# Nanobody designs against a Cryptosporidium TPR repeat protein

Target, a TPR repeat protein from Cryptosporidium: MPDKDKEIKVLKMQLDSNLSIAYLKLQDYPNAIHYANKALEYESNNLKALHHKCIALFELSEYKQCVECADIALKVEPNNVVFKKVRYNALLKQKQYISKSKKIVSCTI

Starting nanobody, numbered sequentially: QVQLQESGGGLVQAGGSLRLSCAASGRTFSILVMAWFRQTPGKEREFVAAIILIGGNTLYADSVKGRLTISRGNAKNTVSLQMNVLKPDDTAVYYCAAISPGGSEEDVYWGQGTQVTVSS

Modelled complex:
């Protein structure tokens, strides 16, 4: 029964996505990413799971990965303002980090 | 707003059983999933079991599979956690969660928690 197997996998993906939300609200960002990734294994373009992952990556200061995650979502919905905003904020943070690192090296010399 | 009321916690000897219950009230129309999490002092809250309210599909943490069973209760938006063959490691505060992933903001509602203590 191929259709039954697909329905069960979709339901399991939905549960994984909902667990990622619960872990985001607990501020347990590693587990939020883990369950978002489990949902993305079934549906790699799942915008809700990508959003949960972006939030968690941003809070972990993983800005490069956050931008990459947002870019996947923007390929699906190029005008999605939520992902545009997340991407912009992560790029700004990444730029601020690079600028700080250059100041530290300069002061050491 | 959703309110969650948990019941059924208590003290039990190892090998024993408990049945926890959680009822959701308020604006419950958008709840898709109800779940149980647990927490021991000094540790983060960990997933135990979840159920999709429509259709009844379930998911369990590996550590509890086969011993704990989540099910829908008799009343709408009520779930139970049947806990069998309890071990001291199952001692924790058990929290009910209701998950509403719809709309522009995703919401998770938590109960107050109920203490489960398993003595050796």
């Amino acid at each position: 029964m191929p259709d039954k197997d697909k329905e069960i996998k979709v339901l399991k993906m939905q549960l994984d996505s909902n667990l990622s939300i619960a872990y985001l609200k607990l501020q347990d960002y590693p587990n939020a990413i883990h369950y978002a990734n489990k949902a993305l294994e079934y549906e790699s373009n799942n915008l809700k799971a990508l959003h949960h992952k972006c939030i968690a990556l941003f809070e972990l200061s993983e800005y490069k990965q956050c931008v990459e995650c947002a870019d996947i979502a923007l390929k699906v919905e190029p005008n999605n303002v939520v992902f545009k905003k997340v991407r912009y904020n992560a790029l700004l943070k990444q730029k601020q980090y690079i600028s700080k690192s250059k100041k530290i090296v300069s002061c050491t010399i | 707003q959703v309110q969650l009321q948990e019941s059924g916690g208590g003290l039990v000897q190892a090998g024993g059983s408990l049945r926890l219950s959680c009822a959701a009230s308020g604006r419950t129309f958008s709840i898709l999933v109800m779940a149980w999490f647990r927490q021991t002092p000094g540790k983060e809250r960990e997933f135990v079991a979840a159920i999709i309210l429509i259709g009844g599909n379930t998911l369990y943490a590996d550590s509890v599979k086969g011993r704990l069973t989540i099910s829908r209760g008799n009343a709408k938006n009520t779930v139970s956690l049947q806990m069998n063959v309890l071990k001291p490691d199952d001692t924790a505060v058990y929290y009910c969660a209701a998950i509403s992933p719809g709309g522009s903001e995703e919401d998770v509602y938590w109960g107050q928690g109920t203490q489960v203590t398993v003595s050796s």

All structures, and all judgments of whether a mutation raised, lowered or preserved binding, were computed rather than measured.

## L59E

The L59E variant, mutated in CDR2, was predicted to be an impaired binder. Neither it nor the starting design could be placed reliably on the target, so contacts could not explain the result. The starting design remained the incumbent.

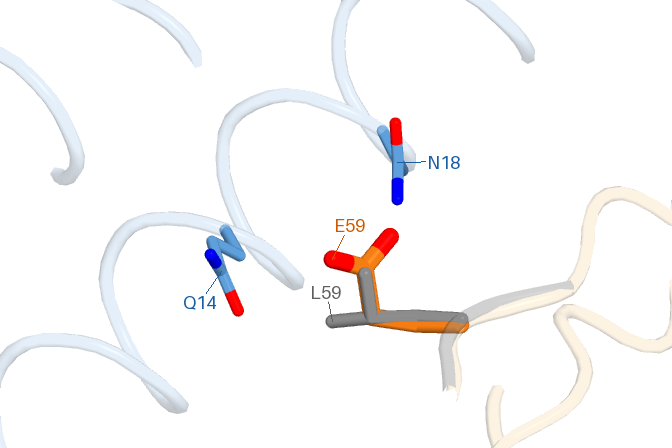
L59E near target Q14 and N18, with the old binder laid onto the new pose, the old side chain gray, the new one orange and target residues blue. Here and below, any dashes link polar atoms that lie close in one sampled model; some don't hold up in repeat predictions, and the text doesn't count them.

## I52S

Predicted binding improved after I52S in CDR2. The previous model had been unreliable, whereas S52 now grazed target L15. Removing a branched side chain may have let the loop approach the target more closely. This design became the incumbent.

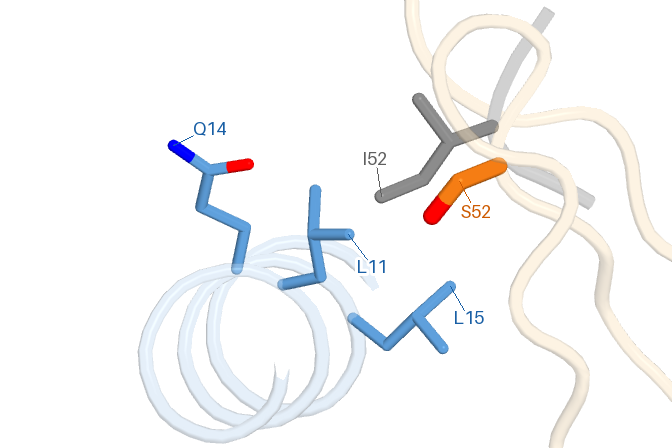
I52S with target L11, Q14 and L15.

## V33N and I99M

Once V33N and I99M were introduced, the modelled interaction strengthened greatly. In CDR1, V33 had packed against target L15 and N18; N33 kept the L15 contact and hydrogen-bonded to N18, plausibly a better match for that polar amide. In CDR3, M99 lay against N18 as I99 had. Binder S52 also settled onto L15, and the binder's S100 backbone gained a hydrogen bond to N18. The mutations' contributions could not be separated, and both were carried forward.

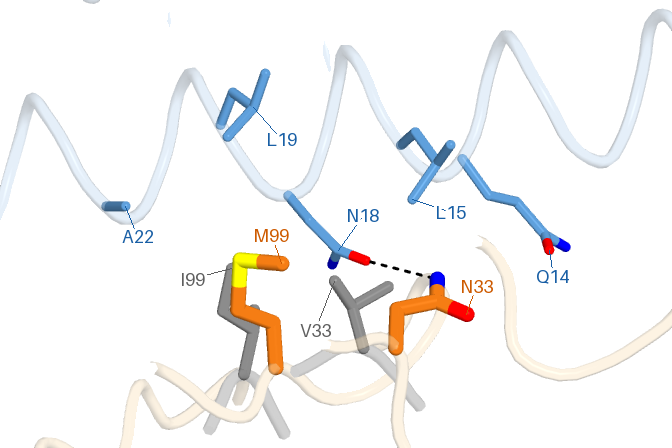
V33N and I99M with target Q14, L15, N18, L19 and A22.

## M99V

The computed verdict on M99V was a severely impaired binder. M99 had rested against target N18, but with valine no reliable binding geometry emerged. The short, branched side chain may have lacked methionine's reach and flexibility. M99 was retained.

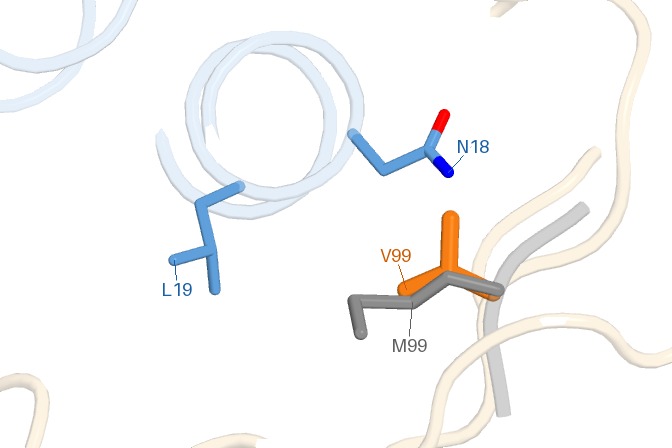
M99V with target N18 and L19.

## I51R and S52Q

Predicted binding deteriorated sharply after I51R and S52Q in CDR2. I51 had brushed target L15, whereas R51 made no consistent contact. Q52 traded serine's packing on L15 for packing on target L11 and a hydrogen bond to its backbone. The binder's E105 backbone gained a hydrogen bond to target K25, but binder N33 lost its bond to target N18, and binder E106 left target I21. These distant changes suggested a shifted binder, and neither mutation was kept.

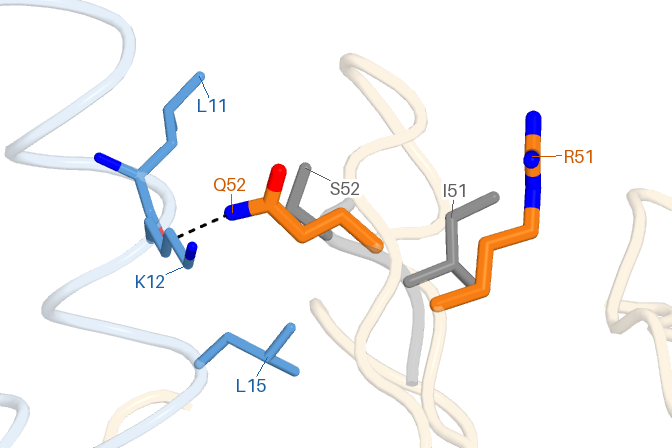
S52Q and I51R with target L11, K12 and L15.

## S52R and S100F

With S52R and S100F introduced, the modelled interaction weakened greatly. R52 left target L15, packing on L11 and hydrogen-bonding to Q14 instead. In CDR3, F100 only skimmed target N18, without the backbone hydrogen bond that S100 had made. Either larger side chain could have been responsible, and the incumbent stood.

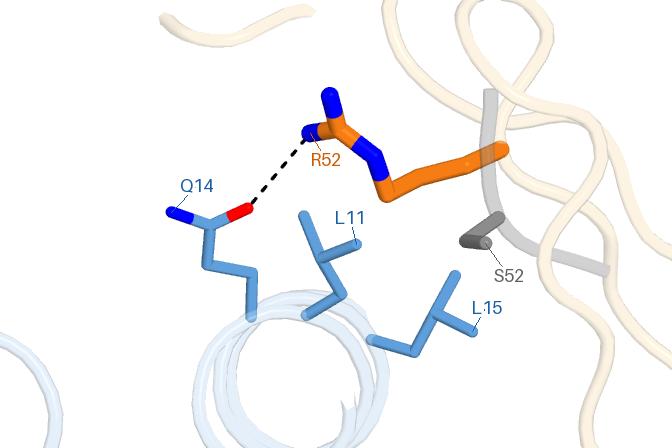
S52R with target L11, Q14 and L15.

## G102P

The G102P variant, mutated in CDR3, was predicted to be a roughly equivalent binder. Glycine had made marginal contact with target N18 and K48, while proline packed against target Q14. The loop apparently tolerated the more rigid residue without profiting from it, and G102 stayed.

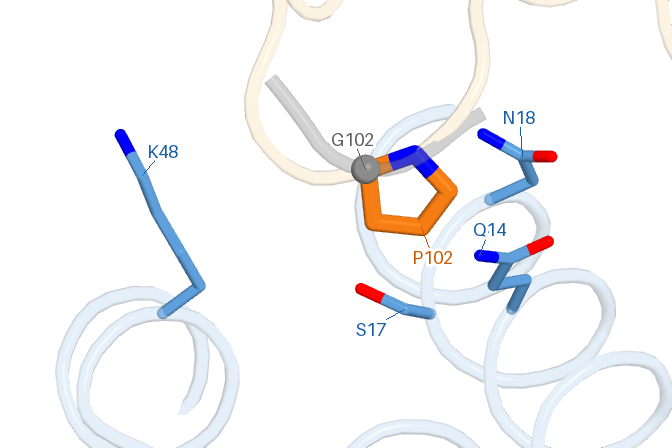
G102P with target Q14, S17, N18 and K48.

## L59I

Predicted binding remained comparable after L59I. Isoleucine kept leucine's contact with target L15 and added target K12. Binder N57 also reached target I8, and framework W110 reached target A22. The similar hydrophobic side chains seemed interchangeable despite these extra contacts, and the incumbent kept L59.

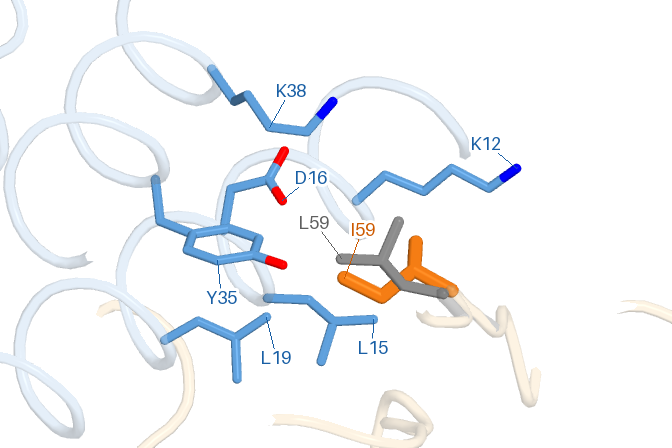
L59I with target K12, L15, D16, L19, Y35 and K38.

## I51W

Once I51W was introduced, the computed interaction became far weaker. Both residues only grazed target L15, so contacts did not explain the loss. This position usually faces the nanobody core, where tryptophan may have disturbed the support for CDR2. The mutation was discarded.

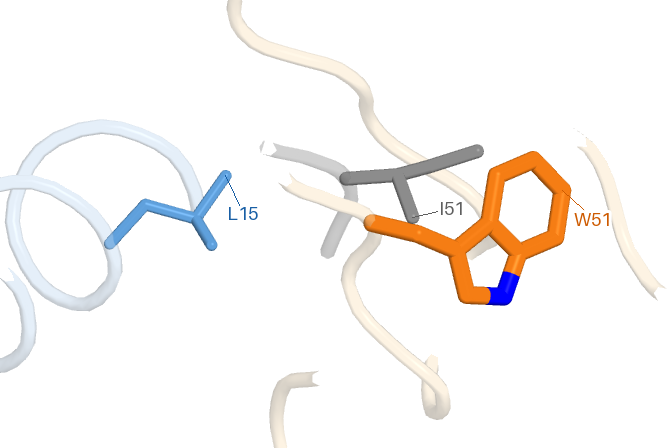
I51W with target L15.

## V108T

The predicted verdict on V108T in CDR3 was a heavily impaired binder. V108 had packed against target I21, A22 and K25, whereas threonine retained only A22. Since the residues are similar in shape, the likely cause was the replacement of a methyl group with a hydroxyl against a largely nonpolar patch. V108 was retained.

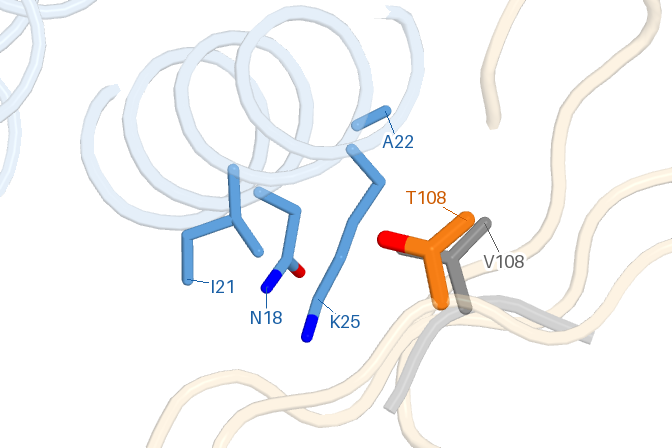
V108T with target N18, I21, A22 and K25.

## I51F

Modelled binding deteriorated steeply after I51F. Like isoleucine, phenylalanine hardly met target L15. Binder N33 gained packing on target N18, but the binder's S100 backbone lost its hydrogen bond to that residue. As with tryptophan, the added bulk may have acted indirectly by distorting the binder. The incumbent was unchanged.

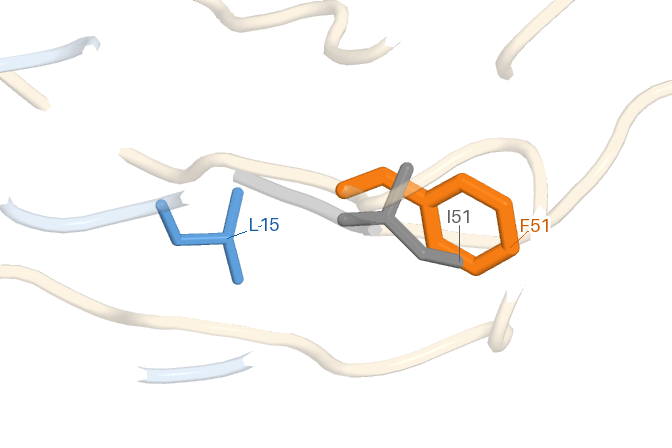
I51F with target L15.

## M99N and G102W

When M99N and G102W were introduced in CDR3, the predicted interaction weakened drastically. M99 had packed on target N18, and G102 had lightly touched N18 and K48; the new design gave no dependable model of the complex. A shorter, polar residue at 99, bulk at 102, or both could have been responsible. Neither mutation was adopted.

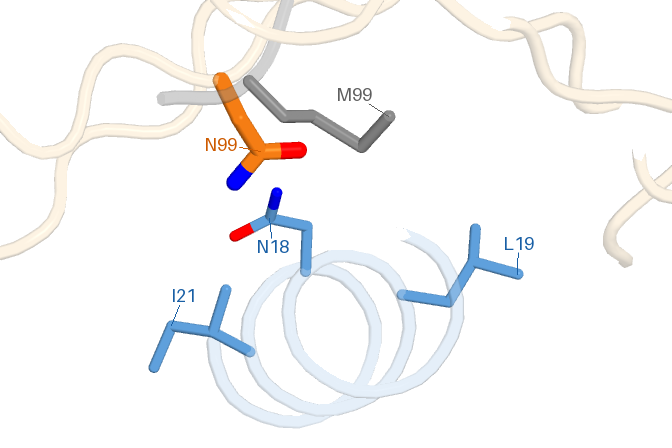
M99N with target N18, L19 and I21.

## S52V and E106D

The variant carrying S52V and E106D was predicted to be a much poorer binder. V52 packed on target L15 as serine had. In CDR3, D106 kept glutamate's contact with target I21 and added a salt bridge to target K48 and a backbone hydrogen bond to target K25. However, the bond from the binder's S100 backbone to target N18 disappeared. The new polar contacts apparently could not offset the pair's cost, and both mutations were dropped.

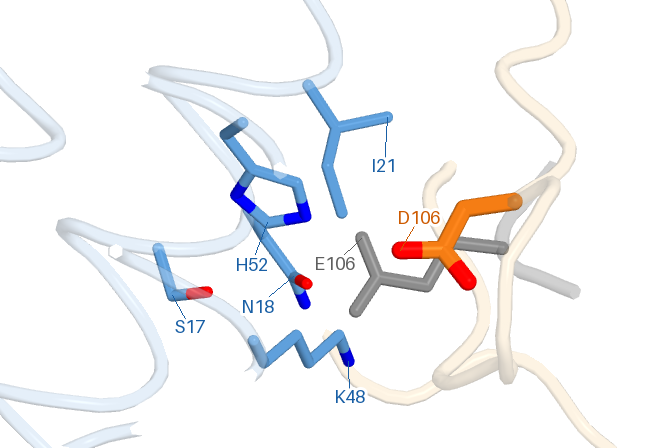
E106D with target S17, N18, I21, K48 and H52.

## S52I

Predicted binding fell markedly after S52I, which restored the starting residue. Isoleucine added target L11 to serine's contact with L15, while binder L32 gained target Q14 and binder A50 gained L15. These gains did not explain the loss, but it agreed with the earlier benefit of I52S and suggested a preference for a small residue. S52 stayed.

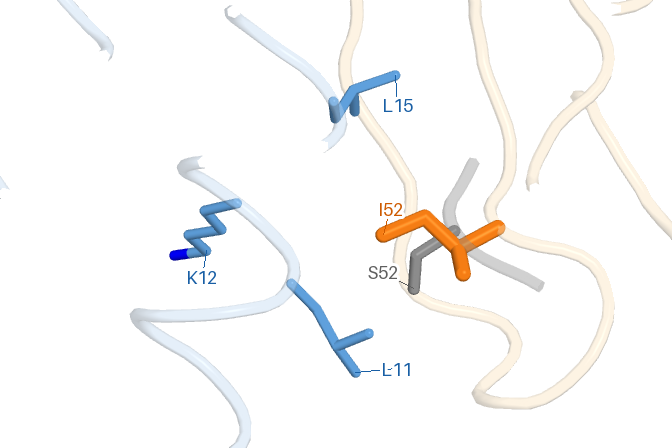
S52I with target L11, K12 and L15.

## N57I

Once N57I was introduced in CDR2, the modelled interaction strengthened. N57 had packed on target L11, whereas I57 spanned I8, L11 and K12. Isoleucine probably suited this stretch of helix, with its aliphatic side chains and lysine's hydrocarbon stem, better than an amide did. Binder E105 replaced E106 against target I21 and formed a backbone hydrogen bond to target K25, while binder W110 gained target A22. This design became the incumbent.

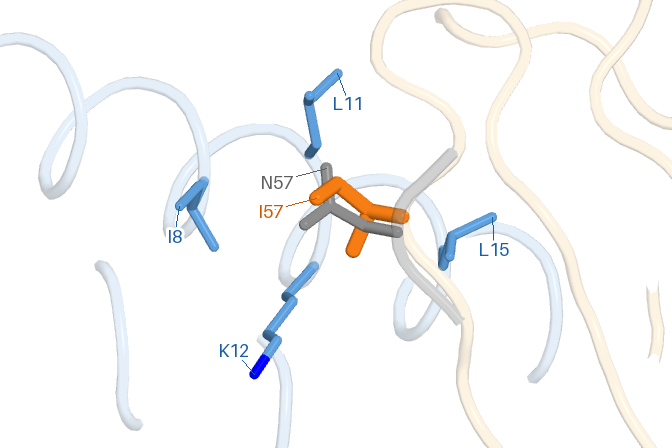
N57I with target I8, L11, K12 and L15.

## S52Y

The computed verdict on S52Y was a badly impaired binder. Tyrosine preserved the packing that serine now made on target L11 and L15, and added a hydrogen bond to Q14. However, the backbones of binder S100 and G102 lost their hydrogen bonds to target N18 and K48, respectively, and binder E105 left target I21. The large ring may have pushed CDR3 out of place. S52 was retained.

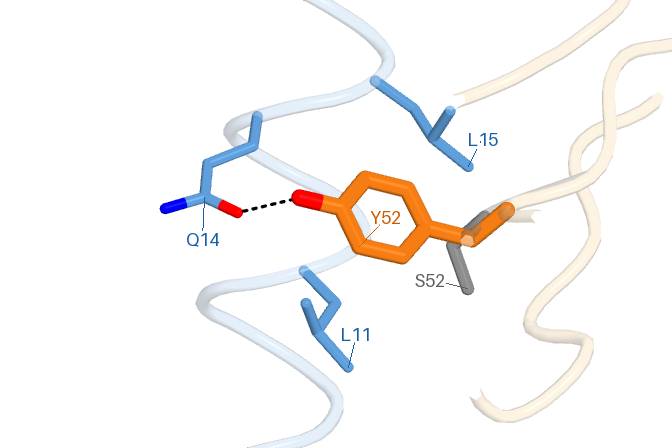
S52Y with target L11, Q14 and L15.

## Final design

The best design carried V33N, I52S, N57I and I99M. It was predicted to bind far better than the starting nanobody, and its interface was modelled with confidence.

Final sequence: QVQLQESGGGLVQAGGSLRLSCAASGRTFSILNMAWFRQTPGKEREFVAAISLIGGITLYADSVKGRLTISRGNAKNTVSLQMNVLKPDDTAVYYCAAMSPGGSEEDVYWGQGTQVTVSS

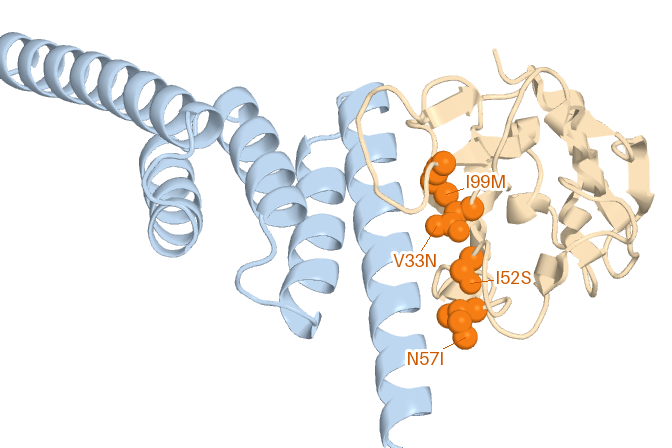
The final complex, with the target pale blue, the binder pale orange and side chains that differ from the start shown as orange spheres.

## What the predictions favored

The predictions favored nonpolar coverage of the target's helical surface, with hydrogen bonds to target N18 from binder N33 and the S100 backbone. Methionine at binder position 99, also against N18, was strongly preferred to valine.

Around target I8, L11, K12 and L15, they favored isoleucine at binder position 57, leucine or isoleucine at 59, and a small serine at 52. Further along, binder V108 supplied nonpolar packing on target I21, A22 and K25, while the backbones of binder G102 and E105 bonded to target K48 and K25. Framework F37, R45, F47 and W110 together covered target L19, A22, Y23 and L26, and framework E44 lay near the like-charged target D28, although none of these framework positions was varied.

The predictions disfavored aromatic residues at binder position 51, a polar residue at 108, and every design with something larger than serine at 52. Extra contacts alone were no guarantee of better predicted binding, and every design that lost a hydrogen bond to target N18 fared much worse.